Minibinder design against alkyl hydroperoxide reductase AhpD

Target, AhpD: MPHEDHPTSTVNAVEEHEAKDRVAEIFADIKATKNLDFVPRFWRVIATNPVQLDLVWTTLKTLMHPEAVGRTAKLDAATREMVALAVSATNACPYCINSHTAALRKLGIDEEALGEVMAIAGLFNMTNALASGYQIEPDVRPPH

Starting minibinder: NDAQRKIMQAAIQAARWLLRFLRRVAEDDGGNSKEVRKIAQKMERLAREMERQFREMEEEDDQ

Modelled complex:
């Protein structure tokens, strides 16, 4: 059970009313791009370094919101979010897991499909550990 | 500060990875090369600024 007197991050976030200049522009762009009426905590916390905020947002927008930057992506939105969810599960990031799960639910992905993503991520973490632990040399290679 | 150092290093490595990808896309004559080139130029500027901040942090730690 979370307590109100417990910090929610290791630094004080930049709140929306405190944001100025480039940070304020990025916060507005995040809300418009993600169709949100608030700036999620992740962005408010990393905004304490505005260059970090700009770098991370520009990267994320380019890859995860290609239409917003005039790019045609080969992977569709659900595929991109499932890749991100699998990475988040592998690295055990609860914030990231919740964010990508929420995005997938907005895209209409049901609980069974989310369960399959988690099962696949778990399976290949296991096989990766076995392959690495036994130092197995590749004998299957991509074709041309 | 070790945590901050690791976070900055990870961000710099991720930015360099993305820059290689964006440069490849911008060199292909597929679709949106002009827009992708603008993004790549911005990413390069931001990555260099992050590297500058990282070097400043290391200089402070060496004192």
């Amino acid at each position: 059970m979370p307590h109100e007197d417990h910090p929610t991050s290791t630094v004080n976030a930049v709140e929306e009313h405190e944001a100025k200049d480039r940070v304020a522009e990025i916060f507005a762009d995040i809300k418009a791009t993600k169709n949100l009426d608030f700036v999620p905590r992740f962005w408010r916390v990393i905004a304490t370094n505005p260059v970090q905020l700009d770098l991370v947002w520009t990267t994320l927008k380019t890859l995860m919101h290609p239409e917003a930057v005039g790019r045609t992506a080969k992977l569709d939105a659900a595929t991109r979010e499932m890749v991100a969810l699998a990475v988040s599960a592998t690295n055990a990031c609860p914030y990231c897991i919740n964010s990508h799960t929420a995005a997938l639910r907005k895209l209409g992905i049901d609980e069974e499909a989310l369960g399959e993503v988690m099962a696949i991520a778990g399976l290949f973490n296991m096989t990766n550990a076995l392959a690495s632990g036994y130092q197995i040399e590749p004998d299957v290679r991509p074709p041309h | 500060n070790d945590a901050q150092r690791k976070i900055m290093q990870a961000a710099i490595q991720a930015a360099r990875w993305l820059l290689r990808f964006l440069r490849r896309v911008a060199e292909d004559d597929g679709g949106n090369s002009k827009e992708v080139r603008k993004i790549a130029q911005k990413m390069e500027r931001l990555a260099r600024e992050m590297e500058r901040q990282f070097r400043e942090m290391e200089e402070e730690d060496d004192q």

All structures and binding outcomes described here were predicted by computer, not measured.

Round 1. The modelled interface after L18F+N32K+E35D+K42Q was plausibly less stable than the starting design's. No reliable bound structure emerged. Originally, binder Lys42 formed a salt bridge with target Asp54 and a hydrogen bond to target Thr58. Neutral glutamine could not have kept that bridge, although any of the four mutations may have contributed.

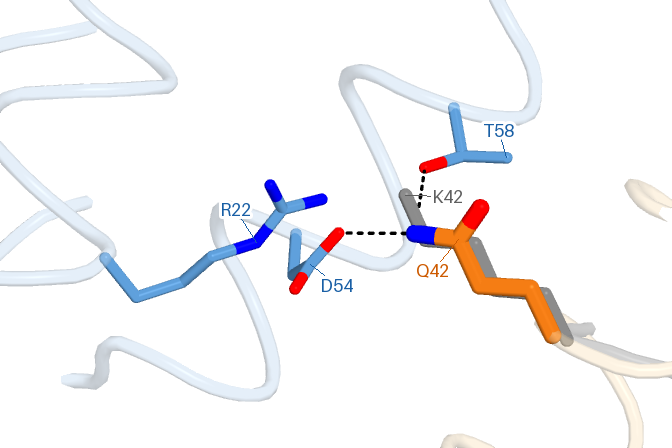
K42Q, with the old side chain in gray, the new one in orange and target Arg22, Asp54 and Thr58 in blue. Throughout, dashed lines are the polar contacts of just the one model drawn; the description keeps to bonds found in a majority of the models.

Round 2. For binding to the target, Q53F was predicted to be detrimental. Binder Gln53 had hydrogen-bonded to target Asn49, which a phenylalanine side chain cannot do. The variant could not be placed with confidence, suggesting that this polar contact mattered.

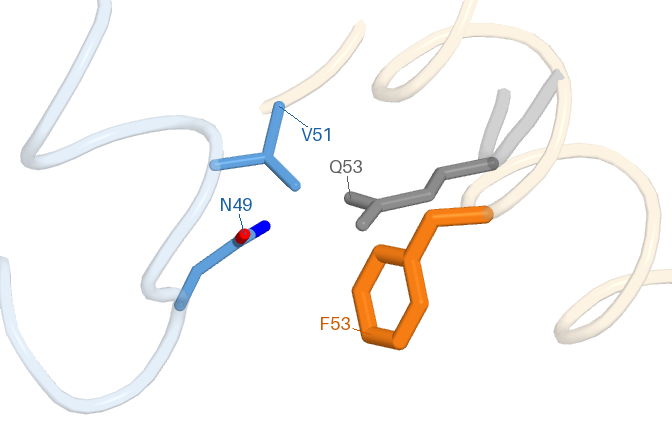
Q53F beside target Asn49 and Val51.

Round 3. In the prediction, the A11W+N32W+L46W+E49F variant probably bound worse. Binder Leu46 had rested against target Asp54 and Leu55, and binder Glu49 against target Val51. Four aromatic replacements may have crowded the interface, but there was no dependable complex to confirm this.

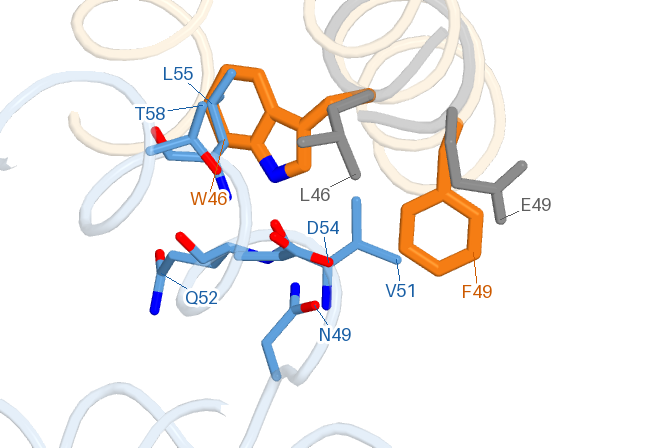
L46W+E49F laid onto the earlier design's pose, near target Val51, Asp54 and Leu55.

Round 4. With L18Q, the modelled binder appeared to bind about as tightly, and the starting design remained the incumbent. Binder Gln18 lay against target Thr59 and Leu63 as leucine had, while binder Met43 shifted from target Leu55 to Thr59. Position 18 apparently did not require a hydrophobic side chain.

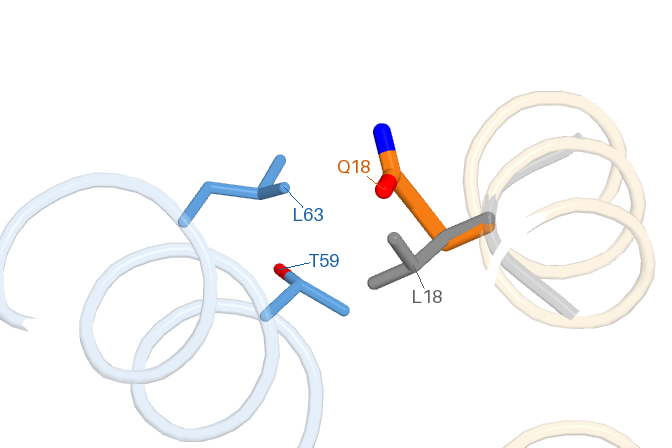
L18Q beside target Thr59 and Leu63.

Round 5. In terms of predicted binding, K42N was a step backward from the incumbent. Its placement on the target was uncertain. Asparagine is shorter than lysine and uncharged, so this lone mutation suggested that reaching target Asp54 and Thr58 outweighed any repulsion from nearby target Arg22.

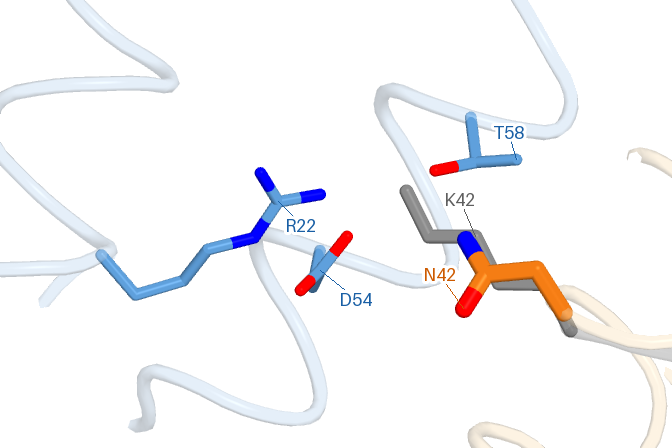
K42N with target Arg22, Asp54 and Thr58.

Round 6. The computed interface after L22F+V25E+E35Q+K42R was plausibly far more stable, and this variant became the incumbent. Binder Leu22 had only grazed target Thr62, whereas the larger Phe22 covered target Thr59, Thr62 and Leu63. Binder Glu25 formed a salt bridge with target Arg71, where valine had made no lasting contact, and binder Gln35 met target Gly70. Binder Arg42 kept the bridge to target Asp54 but not the contacts with Thr58, and binder Asn32 lost its hydrogen bond to the target backbone. The added packing and charge pair seemed the likeliest gains, though neither was isolated.

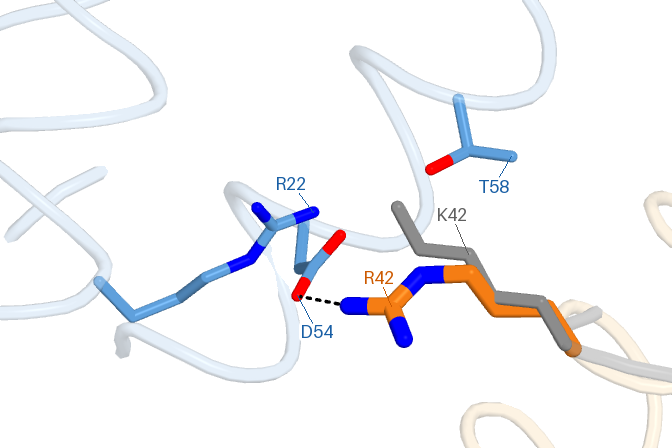
K42R with target Arg22, Asp54 and Thr58.

Round 7. M8Q+Q35E+R42K+Q53W was strongly detrimental to predicted binding. Binder Trp53 touched target Asn49 without glutamine's hydrogen bond, and binder Glu35 only brushed target Val69 and Gly70. Binder Lys42 regained its contacts with target Thr58, which did not rescue the variant. As in round 2, replacing binder Gln53 was a plausible cause.

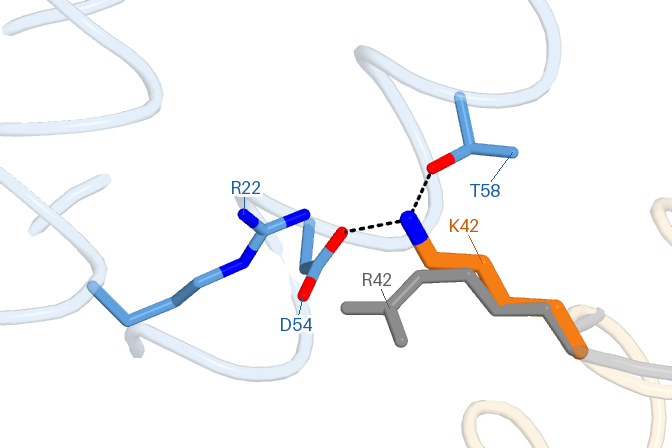
R42K with target Arg22, Asp54 and Thr58.

Round 8. The A14G variant probably bound better, according to the prediction, and was carried forward. Neither alanine nor glycine at this site in the binder's first helix touched the target consistently, so the contacts did not explain the gain.

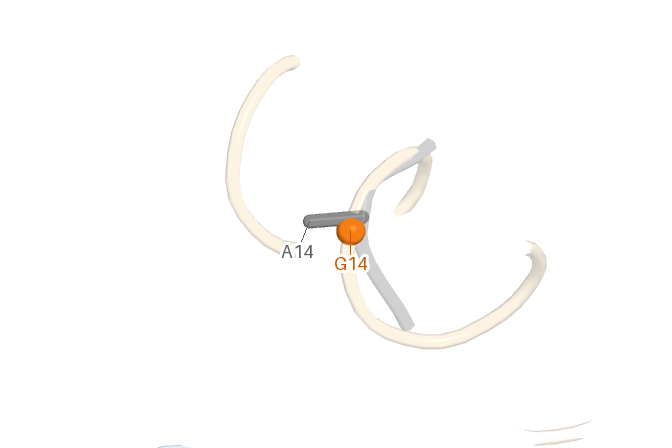
A14G, with no target residue close enough to draw.

Round 9. With I7V+F21Y+R42T+E49M, the modelled binder appeared to bind much less tightly. Binder Thr42 lacked the salt bridge to target Asp54, echoing round 5. Binder Tyr21 exchanged phenylalanine's packing against target Leu63 and Arg71 for a hydrogen bond to that arginine, and binder Ile39 lost its hold on target Val69. Contacts at binder positions 7 and 49 were unchanged. The missing bridge was a likely contributor.

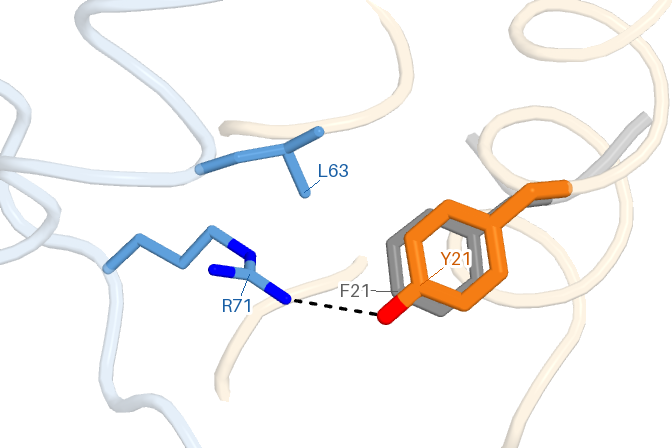
F21Y beside target Leu63 and Arg71.

Round 10. For predicted binding, N32D+M50V was a large step backward from the incumbent. No trustworthy complex was obtained. In the binder's loop, Asn32 had contacted target Arg71 and hydrogen-bonded to the backbone of target Thr72, while binder Met50 had covered target Val51 and Gln52. Aspartate adds a charge and lacks asparagine's side-chain hydrogen-bond donor, which may have unsettled the loop contact.

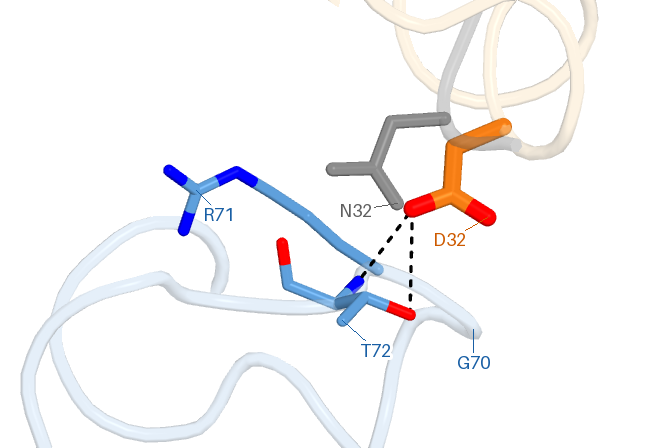
N32D beside target Gly70, Arg71 and Thr72.

Round 11. The modelled interface after L18M+F22M+Q35R+I39L was plausibly far less stable. The binder had no well-defined position. In the incumbent, binder Phe22 and Ile39 shared target Thr62, with the ring also reaching target Thr59 and Leu63 and the isoleucine target Val69. Both replacements stayed hydrophobic, so shape may have mattered, as may the new positive charge at binder position 35.

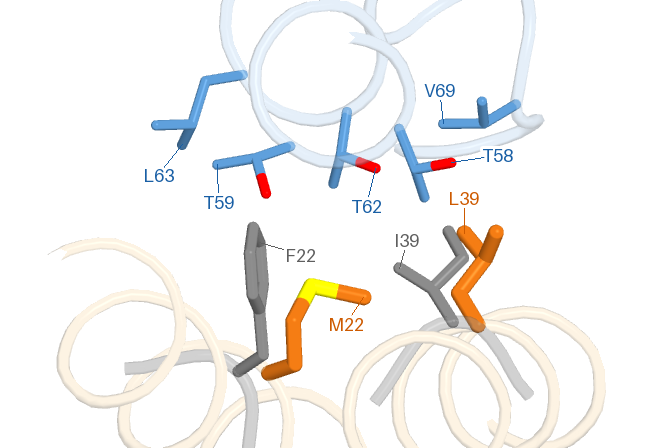
I39L+F22M with target Thr59, Thr62, Leu63 and Val69.

Round 12. For binding to the target, A11V+L18A+Q41R+M50V was computed to be beneficial, and all four mutations were kept. Binder Val11 packed against target Gln52, which alanine had only skimmed. Binder Val50 retained target Val51 and traded Gln52 for Leu55, a better chemical match for a hydrophobic side chain. Binder Ala18 made only slight contact, and binder Arg41 none that lasted. The valines may have supplied the gain, and the tolerance of M50V here pointed toward N32D as the liability in round 10.

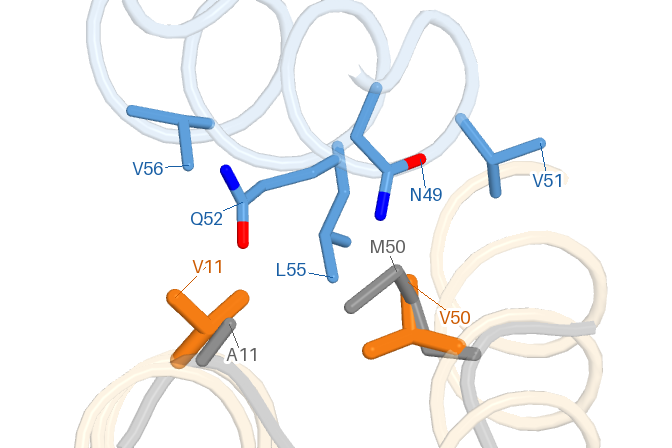
M50V+A11V with target Val51, Gln52, Leu55 and Val56.

Round 13. The I7P+F22I+E25H+E49D variant probably bound far worse in the model. Binder Ile22 reached target Thr62 but no longer Leu63. Binder His25 touched target Arg71 and hydrogen-bonded to the backbone of target Thr72, but the salt bridge disappeared, as did binder Asn32's contacts with both residues. Proline may also have disturbed the binder's first helix.

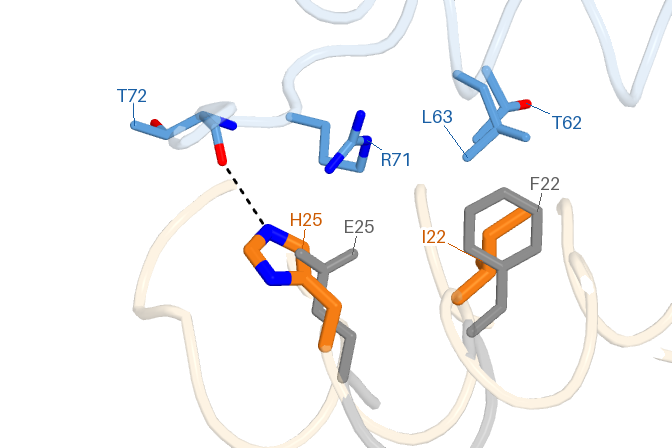
F22I+E25H with target Thr62, Leu63, Arg71 and Thr72.

Round 14. With A18F+F21E+R42K+L46I, the binder was predicted to bind much less tightly. No convincing bound arrangement was found. Binder Phe21 had leaned on target Leu63 and Arg71, and binder Leu46 on target Asp54 and Leu55. A charge beside target Leu63, extra bulk at binder position 18 or altered branching at 46 could each have hurt. Binder Lys42 had already supported a bound structure in the starting design.

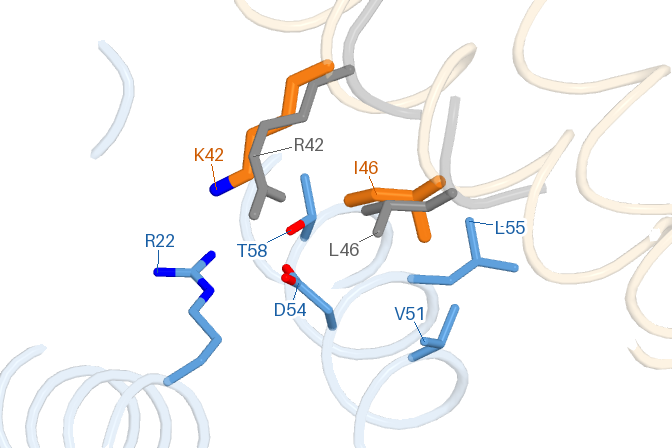
L46I+R42K with target Arg22, Asp54, Leu55 and Thr58.

Round 15. In computed binding, M43L was neither a gain nor a loss, and the incumbent kept its methionine. Binder Leu43 sat against target Thr58 instead of Thr59, apparently an even exchange between neighboring threonines.

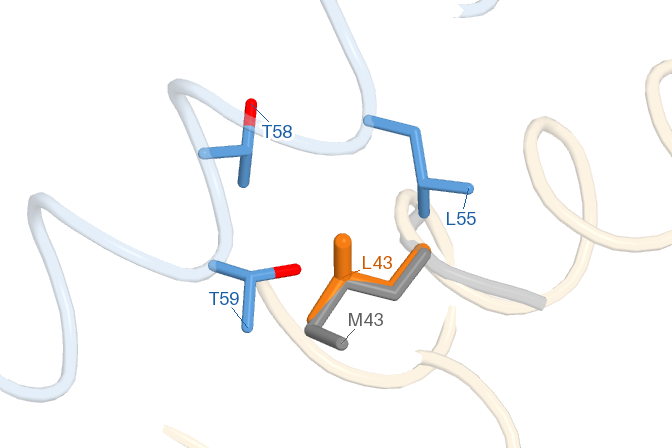
M43L with target Leu55, Thr58 and Thr59.

Round 16. The predicted interface after F21L+A47L was plausibly more stable, and both mutations were adopted. Binder Leu21 touched target Leu63 and Arg71 more lightly than phenylalanine had, and binder Leu47, like alanine, only grazed target Leu55. Binder Met43 gained contact with target Thr58, hinting at a small adjustment in fit, but the mutated residues' own contacts did not explain the improvement.

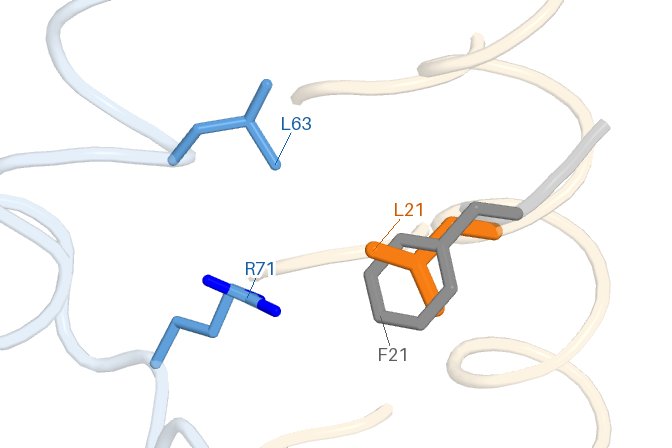
F21L beside target Leu63 and Arg71.

The round 16 design was the best overall, with a confidently modelled interface and far better predicted binding than the start. It carried A11V+A14G+L18A+F21L+L22F+V25E+E35Q+Q41R+K42R+A47L+M50V.

Final sequence: NDAQRKIMQAVIQGARWALRLFRREAEDDGGNSKQVRKIARRMERLLREVERQFREMEEEDDQ

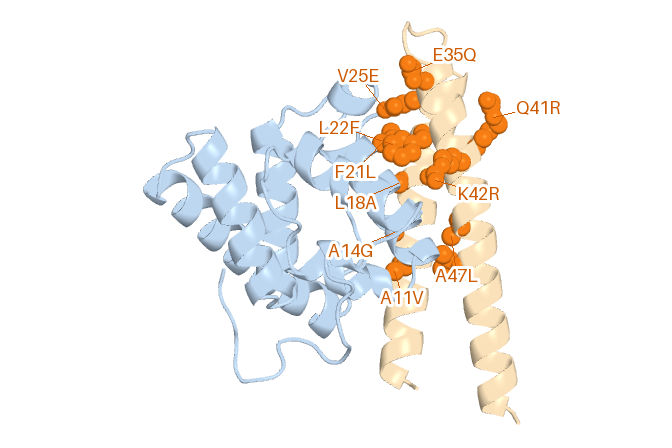
The final complex, with the target in pale blue, the binder in pale orange and side chains that differ from the start as orange spheres.

Against AhpD, the predictions favored two binder helices presenting a fitted hydrophobic face. On the first, small Val11 and Ala15 met target Gln52, Leu55 and Val56, while aromatic Phe22 covered target Thr62 and Leu63. On the second, Ile39, Met43, Leu46 and Val50 supplied nonaromatic packing from target Val69 to Val51.

They also favored polar anchors around that face: a long, positive side chain at binder position 42 for target Asp54, glutamate at 25 for target Arg71, glutamine at 53 for target Asn49, and asparagine at 32 against the target loop. Single mutations argued against short, neutral asparagine at binder position 42 and phenylalanine at 53. Combined mutations argued, less directly, against replacing binder Phe22, Glu25 or Asn32, putting proline in the first helix, or adding aromatic bulk at binder positions 11, 18, 46 and 49.